# Side-chain replacements in a minibinder for a Chromohalobacter protein

The target is the phage integrase SAM-like domain-containing protein from Chromohalobacter beijerinckii, possibly a single domain of it.

Target sequence: MYDVSFLELVSRYAADKHLRPKSVSTYTAVVRLFRRYLGHEAYPSMVTRPMVIEWRTSIIRTPARPDGITEASWNNYVRHLKALYNFGIKHQLIACSHNPFLEVSVKQPKAPKKSLQPLQR

Starting binder sequence: SEEERREILEGFNQPDQVIIRLNKIQEAEEEGEGEEGEEGRLTEDDLALFASFKKRAAAIMEMKTDSPELRALRERFKAAVAAGELVMQLLSQ

The predicted pose of the binder on its target:
Amino acid sequence: MYDVSFLELVSRYAADKHLRPKSVSTYTAVVRLFRRYLGHEAYPSMVTRPMVIEWRTSIIRTPARPDGITEASWNNYVRHLKALYNFGIKHQLIACSHNPFLEVSVKQPKAPKKSLQPLQR
Amino acid sequence: SEEERREILEGFNQPDQVIIRLNKIQEAEEEGEGEEGEEGRLTEDDLALFASFKKRAAAIMEMKTDSPELRALRERFKAAVAAGELVMQLLSQ
């Protein structure tokens, strides 16, 4: 079975979509975060949905981990990785047919907007 | 040591998390997207995160350990600090 690396996947995706440098920077950073969680040389087809859920649990903000990322940031990471997997599967760069980032987003709590009182002069 | 190793790992993640967040803010400012615009709005948490991040960047630059991993980490910290200063400058205009 043949898998390109995560970084090669970003490179191929960026070339195919003509991504701007800032967008390439974002995909690269998200991939670096995920690779560090996976540890060493993990390839895309080795990743399962339970592994993605474990990553979510380890990084998202909770009362016990107030320095974690927000749900919005998590959903943003998922959006990027989901796109890379869809591209890699479509172009046969990943030796699997499943996308482990499907349906792993979290419901974002909407903070109620507080009405600002008019400023008094 | 195990605690030093863990602290280094946490340091590896922070510049990537910061860059992703800064890029999201910049995209929202440039495009003015409704849904993405609210999530791309600079918050007080973002300001505190960036201030804390700059302090950590300075500490990383002063570490005496010399390894390819630390050199790469320093480069990522430098890039993220530069990006953050550019975004803050852009939004203050």
């Amino acid at each position: 079975m043949y898998d390109v690396s995560f970084l090669e996947l970003v490179s191929r995706y960026a070339a195919d979509k003509h991504l701007r440098p800032k967008s390439v920077s974002t995909y690269t950073a998200v991939v670096r975060l995920f690779r560090r969680y996976l540890g060493h040389e993990a390839y895309p087809s080795m990743v399962t949905r339970p592994m993605v859920i474990e990553w979510r649990t380890s990084i998202i903000r909770t009362p016990a981990r107030p320095d974690g990322i927000t749900e919005a940031s998590w959903n943003n990471y998922v959006r990027h990785l989901k796109a890379l997997y869809n591209f890699g599967i479509k172009h046969q760069l990943i030796a699997c047919s499943h996308n482990p980032f499907l349906e792993v987003s979290v419901k974002q709590p909407k903070a109620p907007k507080k009405s600002l009182q008019p400023l008094q002069r | 040591s195990e605690e030093e190793r863990r602290e280094i790992l946490e340091g590896f993640n922070q510049p990537d998390q910061v860059i992703i967040r800064l890029n999201k803010i910049q995209e929202a400012e440039e495009e003015g997207e409704g849904e993405e615009g609210e999530e791309g709005r600079l918050t007080e948490d973002d300001l505190a995160l960036f201030a804390s991040f700059k302090k950590r960047a300075a500490a990383i630059m002063e570490m005496k350990t010399d390894s390819p991993e630390l050199r790469a980490l320093r480069e990522r910290f430098k890039a993220a600090v530069a990006a953050g200063e550019l975004v803050m400058q852009l939004l203050s205009q």

Every structure and binding effect described here is a computational prediction, and none is measured experimentally.

## 1. Mutant F12L, Q17F, K24N, E30P

This variant is predicted to bind the target worse than the starting design and is set aside. Binder Phe17 adds packing against target Ile59 and Tyr77, and binder Asn24 trades a like-charge encounter with target Arg79 for a hydrogen bond to Asn76. However, the pose shifts, binder Leu12 lacks the backbone hydrogen bond to target Arg36, and binder Pro30 loses the salt bridge to target Lys22. Proline may also disturb the first helix, but no replacement can be singled out.

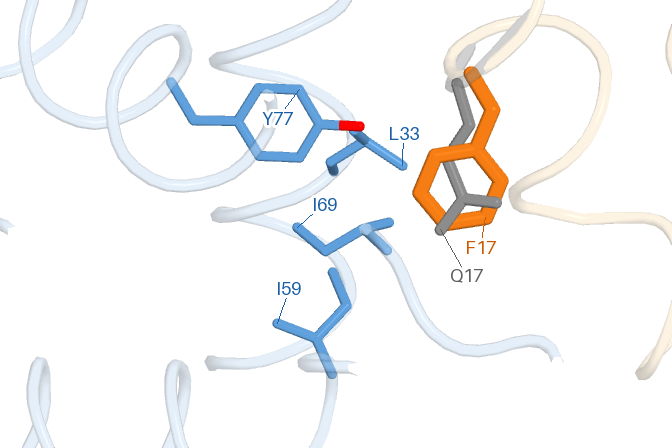
Q17F beside target Leu33, Ile59, Ile69 and Tyr77, with the old side chain gray, the new one orange and target residues blue. Dashes in these pictures mark polar contacts in a single prediction; the description keeps to bonds found in a majority of the models.

## 2. Mutant F12Y, N23S, E39D, R76M

For this binder, these replacements greatly hinder predicted binding and are dropped. Binder Tyr12 keeps its contacts with target Arg36, but the shorter Ser23 and Asp39 lose the target's Lys22 and Gln108, respectively. Binder Met76 removes a positive charge near target Arg32 and Arg36, yet the pose moves and binder Glu30 loses its salt bridge. Together, the losses may outweigh that relief.

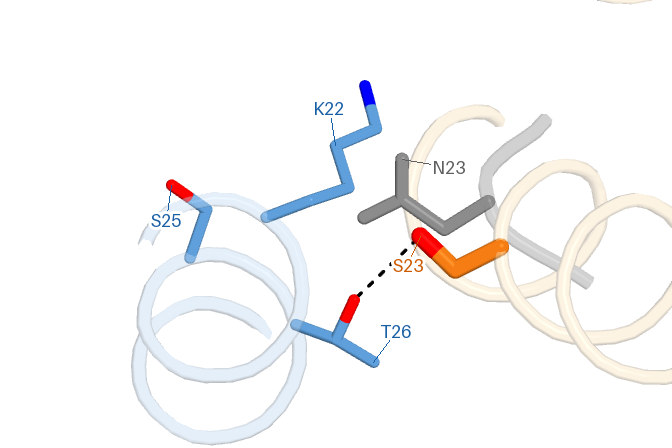
N23S with target Lys22, Ser25 and Thr26.

## 3. Mutant E31A

Taken alone, E31A is predicted to bind far less tightly than the best design so far and is not kept. No reliable bound arrangement emerges. Binder Glu31, in the first helix, has no stable target contact beforehand, so the contacts do not explain this.

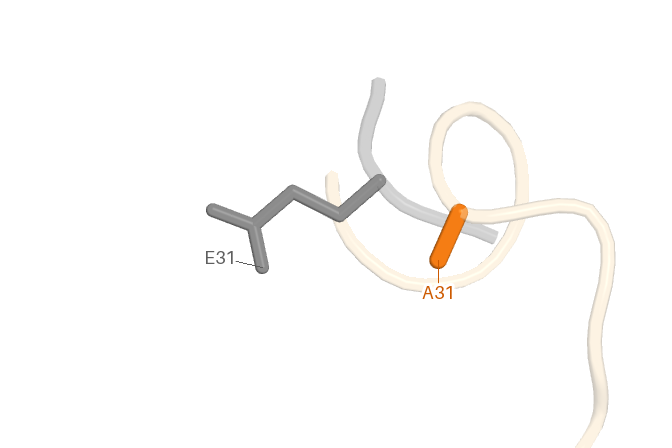
E31A laid onto the earlier pose, with no target residue close enough to draw.

## 4. Mutant E30N

With E30N, predicted binding falls sharply, and Glu30 stays. The binder's glutamate forms a salt bridge with target Lys22 that neutral asparagine cannot, and the mutant's placement is uncertain. Lost charge may contribute, though mutant 1 loses the same bridge with a smaller penalty.

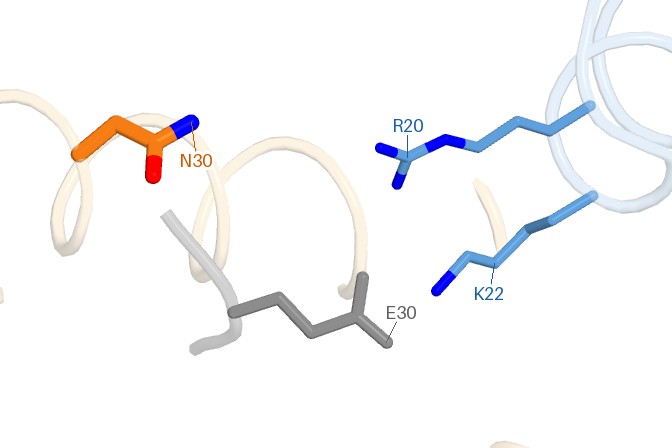
E30N laid onto the earlier pose, near target Arg20 and Lys22.

## 5. Mutant F12D, I19Y, E39Y

This mutant is predicted to be a much looser binder and is discarded. The binder gives up a hydrophobic side chain against target Arg36, gains a bulky ring near target Ser25 and Ala29, and loses the glutamate that bonds to target Gln108. Without a dependable pose, the cause remains open.

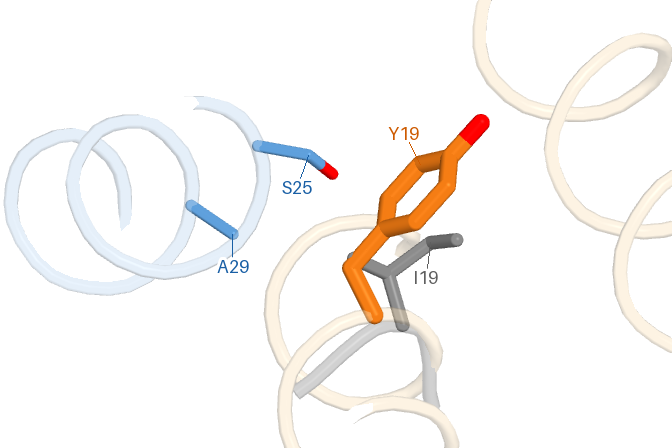
I19Y laid onto the earlier pose, beside target Ser25 and Ala29.

## 6. Mutant I20L

The I20L variant binds worse in the prediction, so Ile20 remains. The binder's isoleucine rests against target Ala29, Val30 and Tyr77. Leucine keeps these and adds Thr26, while the pose shifts and binder Glu27 pairs with target Arg79. Since added contacts bring no benefit, isoleucine's branching near the backbone may simply fit this hydrophobic patch better.

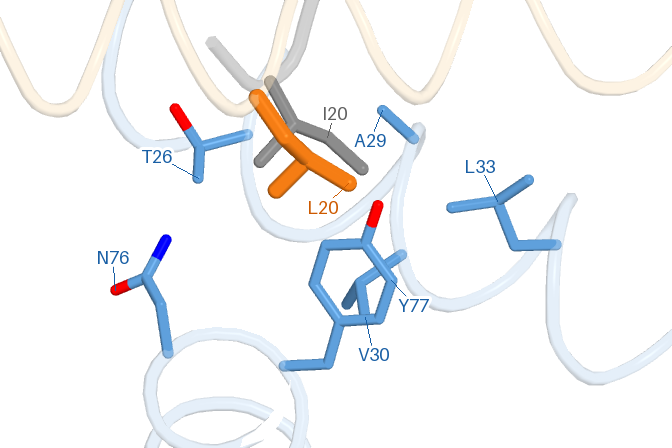
I20L among target Thr26, Ala29, Val30 and Tyr77.

## 7. Mutant I20L, E27L, E30D, E36W

These replacements greatly hinder computed binding and are not retained. Besides repeating the unfavorable I20L, they remove one binder acid and shorten another near target Lys22, and eliminate binder Glu36's salt bridge to target Arg79. Poorer charge pairing is plausible, but the resulting pose is too uncertain to tell.

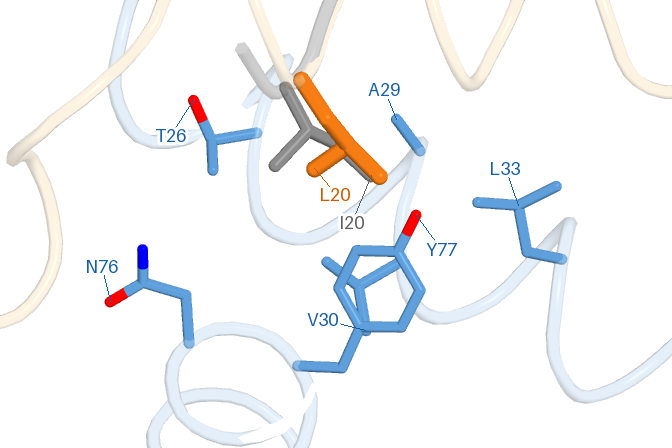
I20L in this combination, with target Thr26, Ala29, Val30 and Tyr77.

## 8. Mutant F12Q, I20M, N23L

This variant is expected to bind far less tightly than the best design so far and is dropped. Binder Asn23 hydrogen-bonds to target Thr26 and the backbone of Lys22, which a leucine side chain cannot do. The binder's packing against target Arg36 and Val30 is also at stake, and no convincing complex emerges to separate these effects.

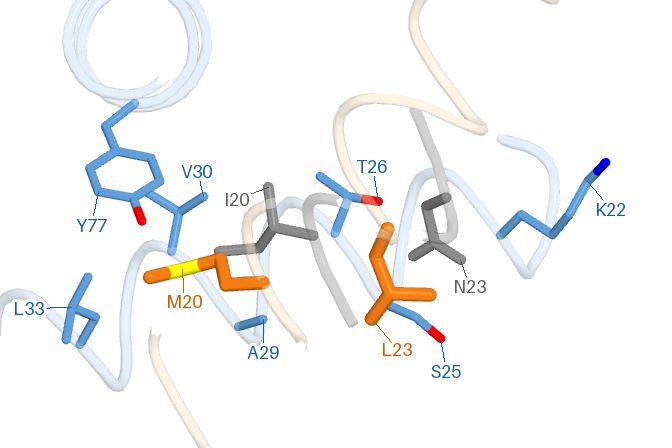
I20M and N23L with target Lys22, Thr26, Ala29, Val30 and Tyr77.

## 9. Mutant Q17P

Q17P sends predicted binding steeply downward and is rejected. Binder Gln17 lies against target Leu33 and Ile69, whereas the mutant has no trustworthy placement. Proline lacks the backbone NH that a helix needs, so it probably distorts the binder's main contact helix.

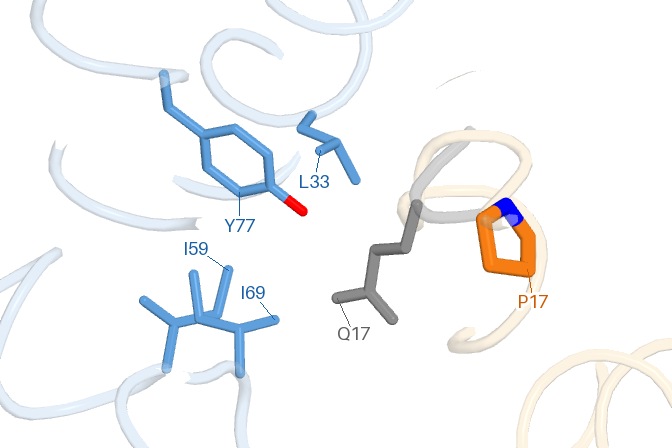
Q17P laid onto the earlier pose, near target Leu33, Ile59, Ile69 and Tyr77.

## 10. Mutant N23K

N23K gives a much looser predicted binder, so the starting design still stands. No clear docking position is found. Lysine is longer than the binder's Asn23 and brings positive charge beside target Lys22. With the serine and leucine mutants, this suggests that asparagine's size and hydrogen bonding both matter.

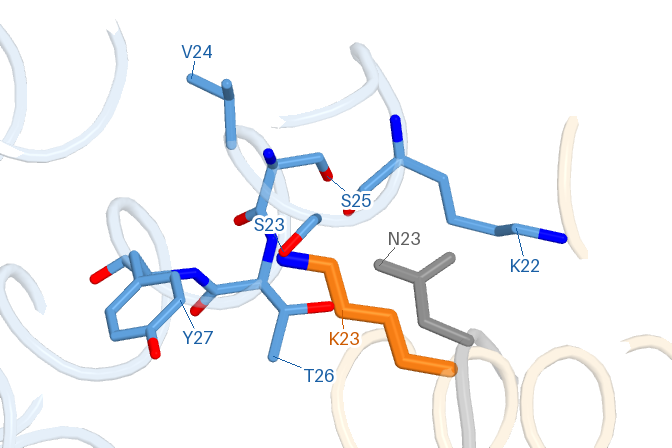
N23K laid onto the earlier pose, beside target Lys22, Ser25 and Thr26.

## 11. Mutant L9E

The L9E variant is predicted to bind better and becomes the best design so far. Neither residue at this position in the binder's first helix holds a target contact. Extra negative charge might suit the arginine-rich target surface from a distance, but the contacts offer no explanation.

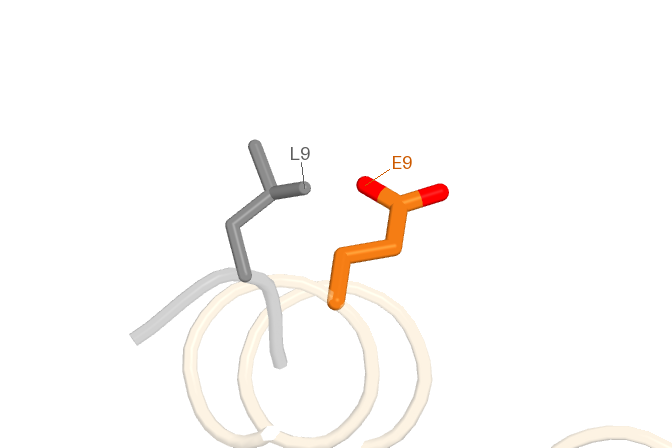
L9E, with no target residue close enough to draw.

## 12. Mutant E38S

For this binder, E38S is roughly neutral for predicted binding and is not adopted. Binder loop residue Glu38 only grazes target Ala111, and serine makes no lasting contact, so there seems little to lose.

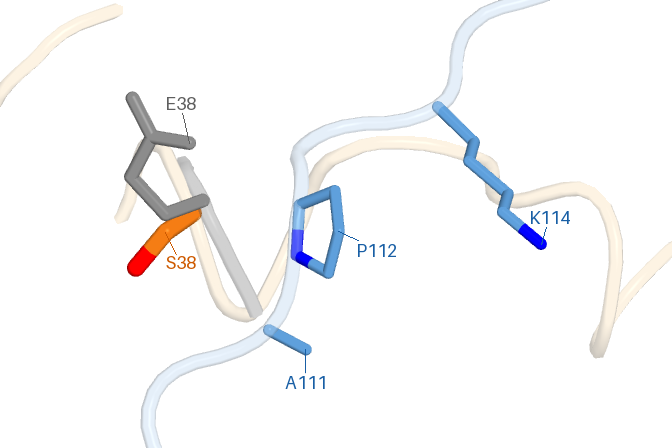
E38S near target Ala111, Pro112 and Lys114.

## 13. Mutant F12L

Added alone, F12L is predicted to bind more tightly than the best design so far and joins L9E. Binder Leu12 preserves both the packing and the backbone hydrogen bond with target Arg36, while binder Ile20 gains contact with target Thr26. The smaller side chain may let the helix settle more closely. Mutant 1 also contains F12L, showing how a combination can hide a useful replacement.

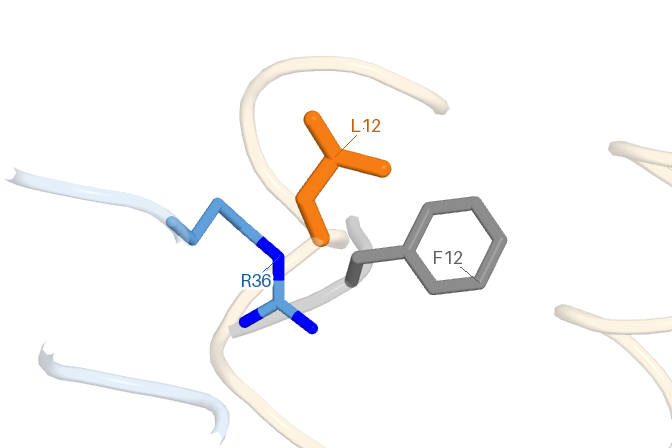
F12L against target Arg36.

## 14. Mutant G34E

With G34E, predicted binding moves in neither direction, and Gly34 stays. This binder loop position has no persistent target contact with either residue. Adding an acid evidently does not help everywhere.

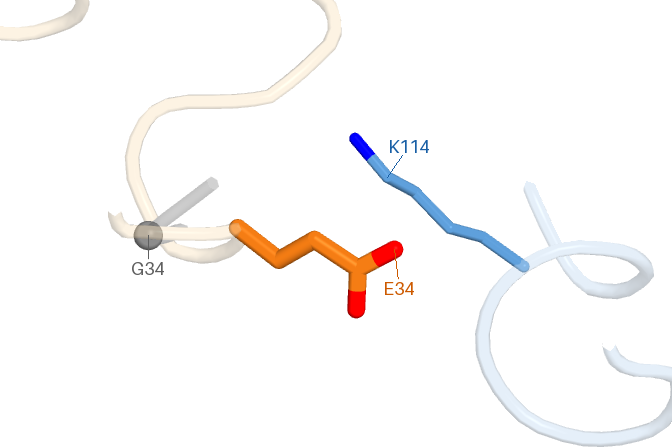
G34E near target Lys114.

## 15. Mutant Q17E, K24I, G37D, G84D

This mutant is predicted to be a tighter binder, and all four replacements carry forward. Binder Glu17 retains the packing on target Leu33 and Ile69. Binder Ile24 removes a positive charge beside target Arg79 and just brushes Asn76, while neither new loop aspartate holds a contact.

Elsewhere, binder Glu39 gains a salt bridge to target Arg79 and a hydrogen bond to Asn76, and binder Asp45 meets target Thr70. All four replacements make the binder more negative, so better charge matching is a reasonable inference, though none earns individual credit.

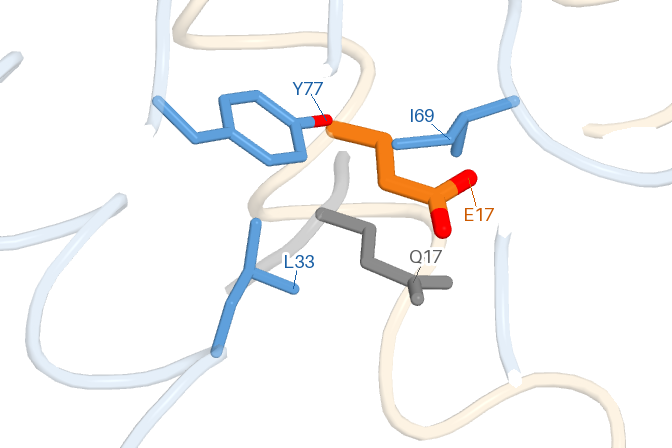
Q17E with target Leu33, Ile69 and Tyr77.

## 16. Mutant N13S, N23W, R41E

This variant binds far worse in the prediction and is discarded. Binder Asn13 packs against target Leu33 and hydrogen-bonds to Arg36, while binder Asn23 now bonds to target Ser25 and Thr26. Serine may be too short and tryptophan too bulky for these roles. Binder Arg41 is only peripheral, but the unresolved pose prevents assigning blame.

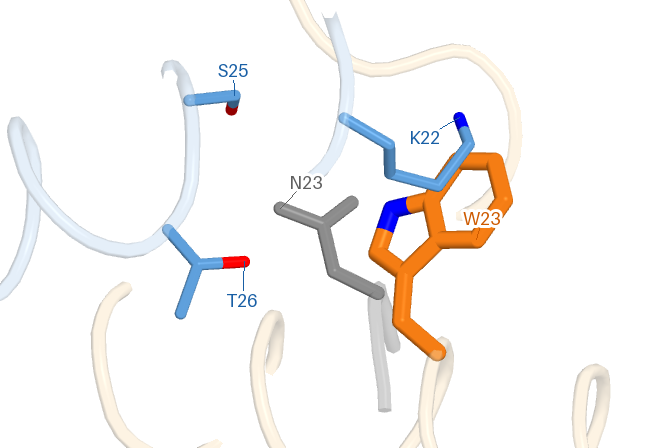
N23W laid onto the earlier pose, beside target Lys22, Ser25 and Thr26.

## 17. Mutant R41Q

R41Q leaves computed binding about the same and is not kept. Binder Arg41 skims target Lys113 and Leu116, and glutamine holds neither. Binder Glu27 gains a hydrogen bond to the backbone of target Ser23, without evident benefit.

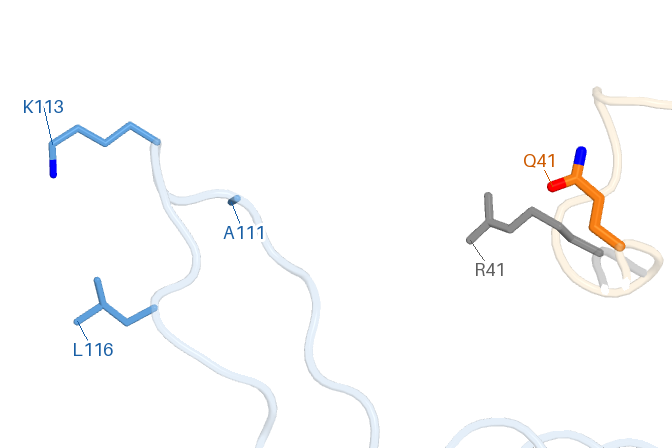
R41Q near target Ala111, Lys113 and Leu116.

## 18. Mutant P15L, E31A, L49M

This variant is expected to bind more tightly than the best design so far and replaces it. None of the new binder side chains holds a target contact, and E31A even removes a salt bridge that Glu31 now makes with target Arg20. Replacing Pro15 might steady the first helix, but that is not tested separately. Since E31A alone is so costly in mutant 3, its effect apparently depends on the surrounding sequence.

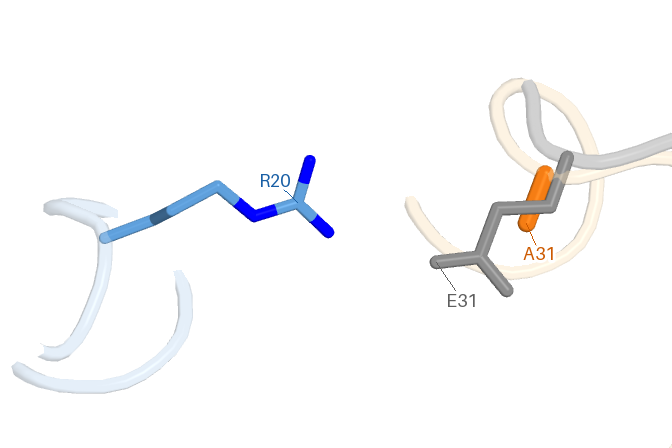
E31A near target Arg20.

## What this target wants from a binder

The best design overall is mutant 18, carrying L9E, F12L, P15L, Q17E, K24I, E31A, G37D, L49M and G84D. It is predicted to bind far better than the start, with a confidently modelled interface.

Final binder sequence: SEEERREIEEGLNQLDEVIIRLNIIQEAEEAGEGEEDEEGRLTEDDLAMFASFKKRAAAIMEMKTDSPELRALRERFKAAVAADELVMQLLSQ

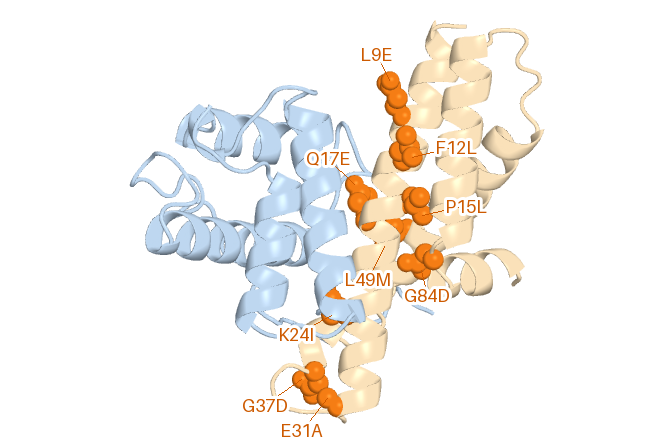
The final complex, with the target pale blue, the binder pale orange and side chains that differ from the start as orange spheres.

The predictions favor a binder whose first helix carries most of the interface. Its hydrophobic contacts are Leu12 against target Arg36, Ile19 against Ala29, and Ile20 against Thr26, Ala29, Val30 and Tyr77. Binder position 17 accepts glutamine or glutamate lying along target Leu33 and Ile69. Compact hydrogen-bonding side chains suit binder positions 13 and 23, where asparagines engage target Arg36 and the Ser25–Thr26 pair, respectively.

The predictions also favor acids facing the target's arginines: binder Asp16 pairs with Arg32 and Arg36, Glu39 with Arg79, and Asp45 with Arg61. Binder Glu27 and Leu86 pack against target Lys22, and a neutral residue at binder position 24 avoids a like charge beside target Arg79.

They disfavor proline at binder position 17, leucine at 20, lysine at 23 and asparagine at 30. Every mutant that replaces Asn23 or Glu30 fares worse, although most carry other replacements too. The binder's loop positions 34, 38 and 41 tolerate the single replacements tried, with no predicted gain.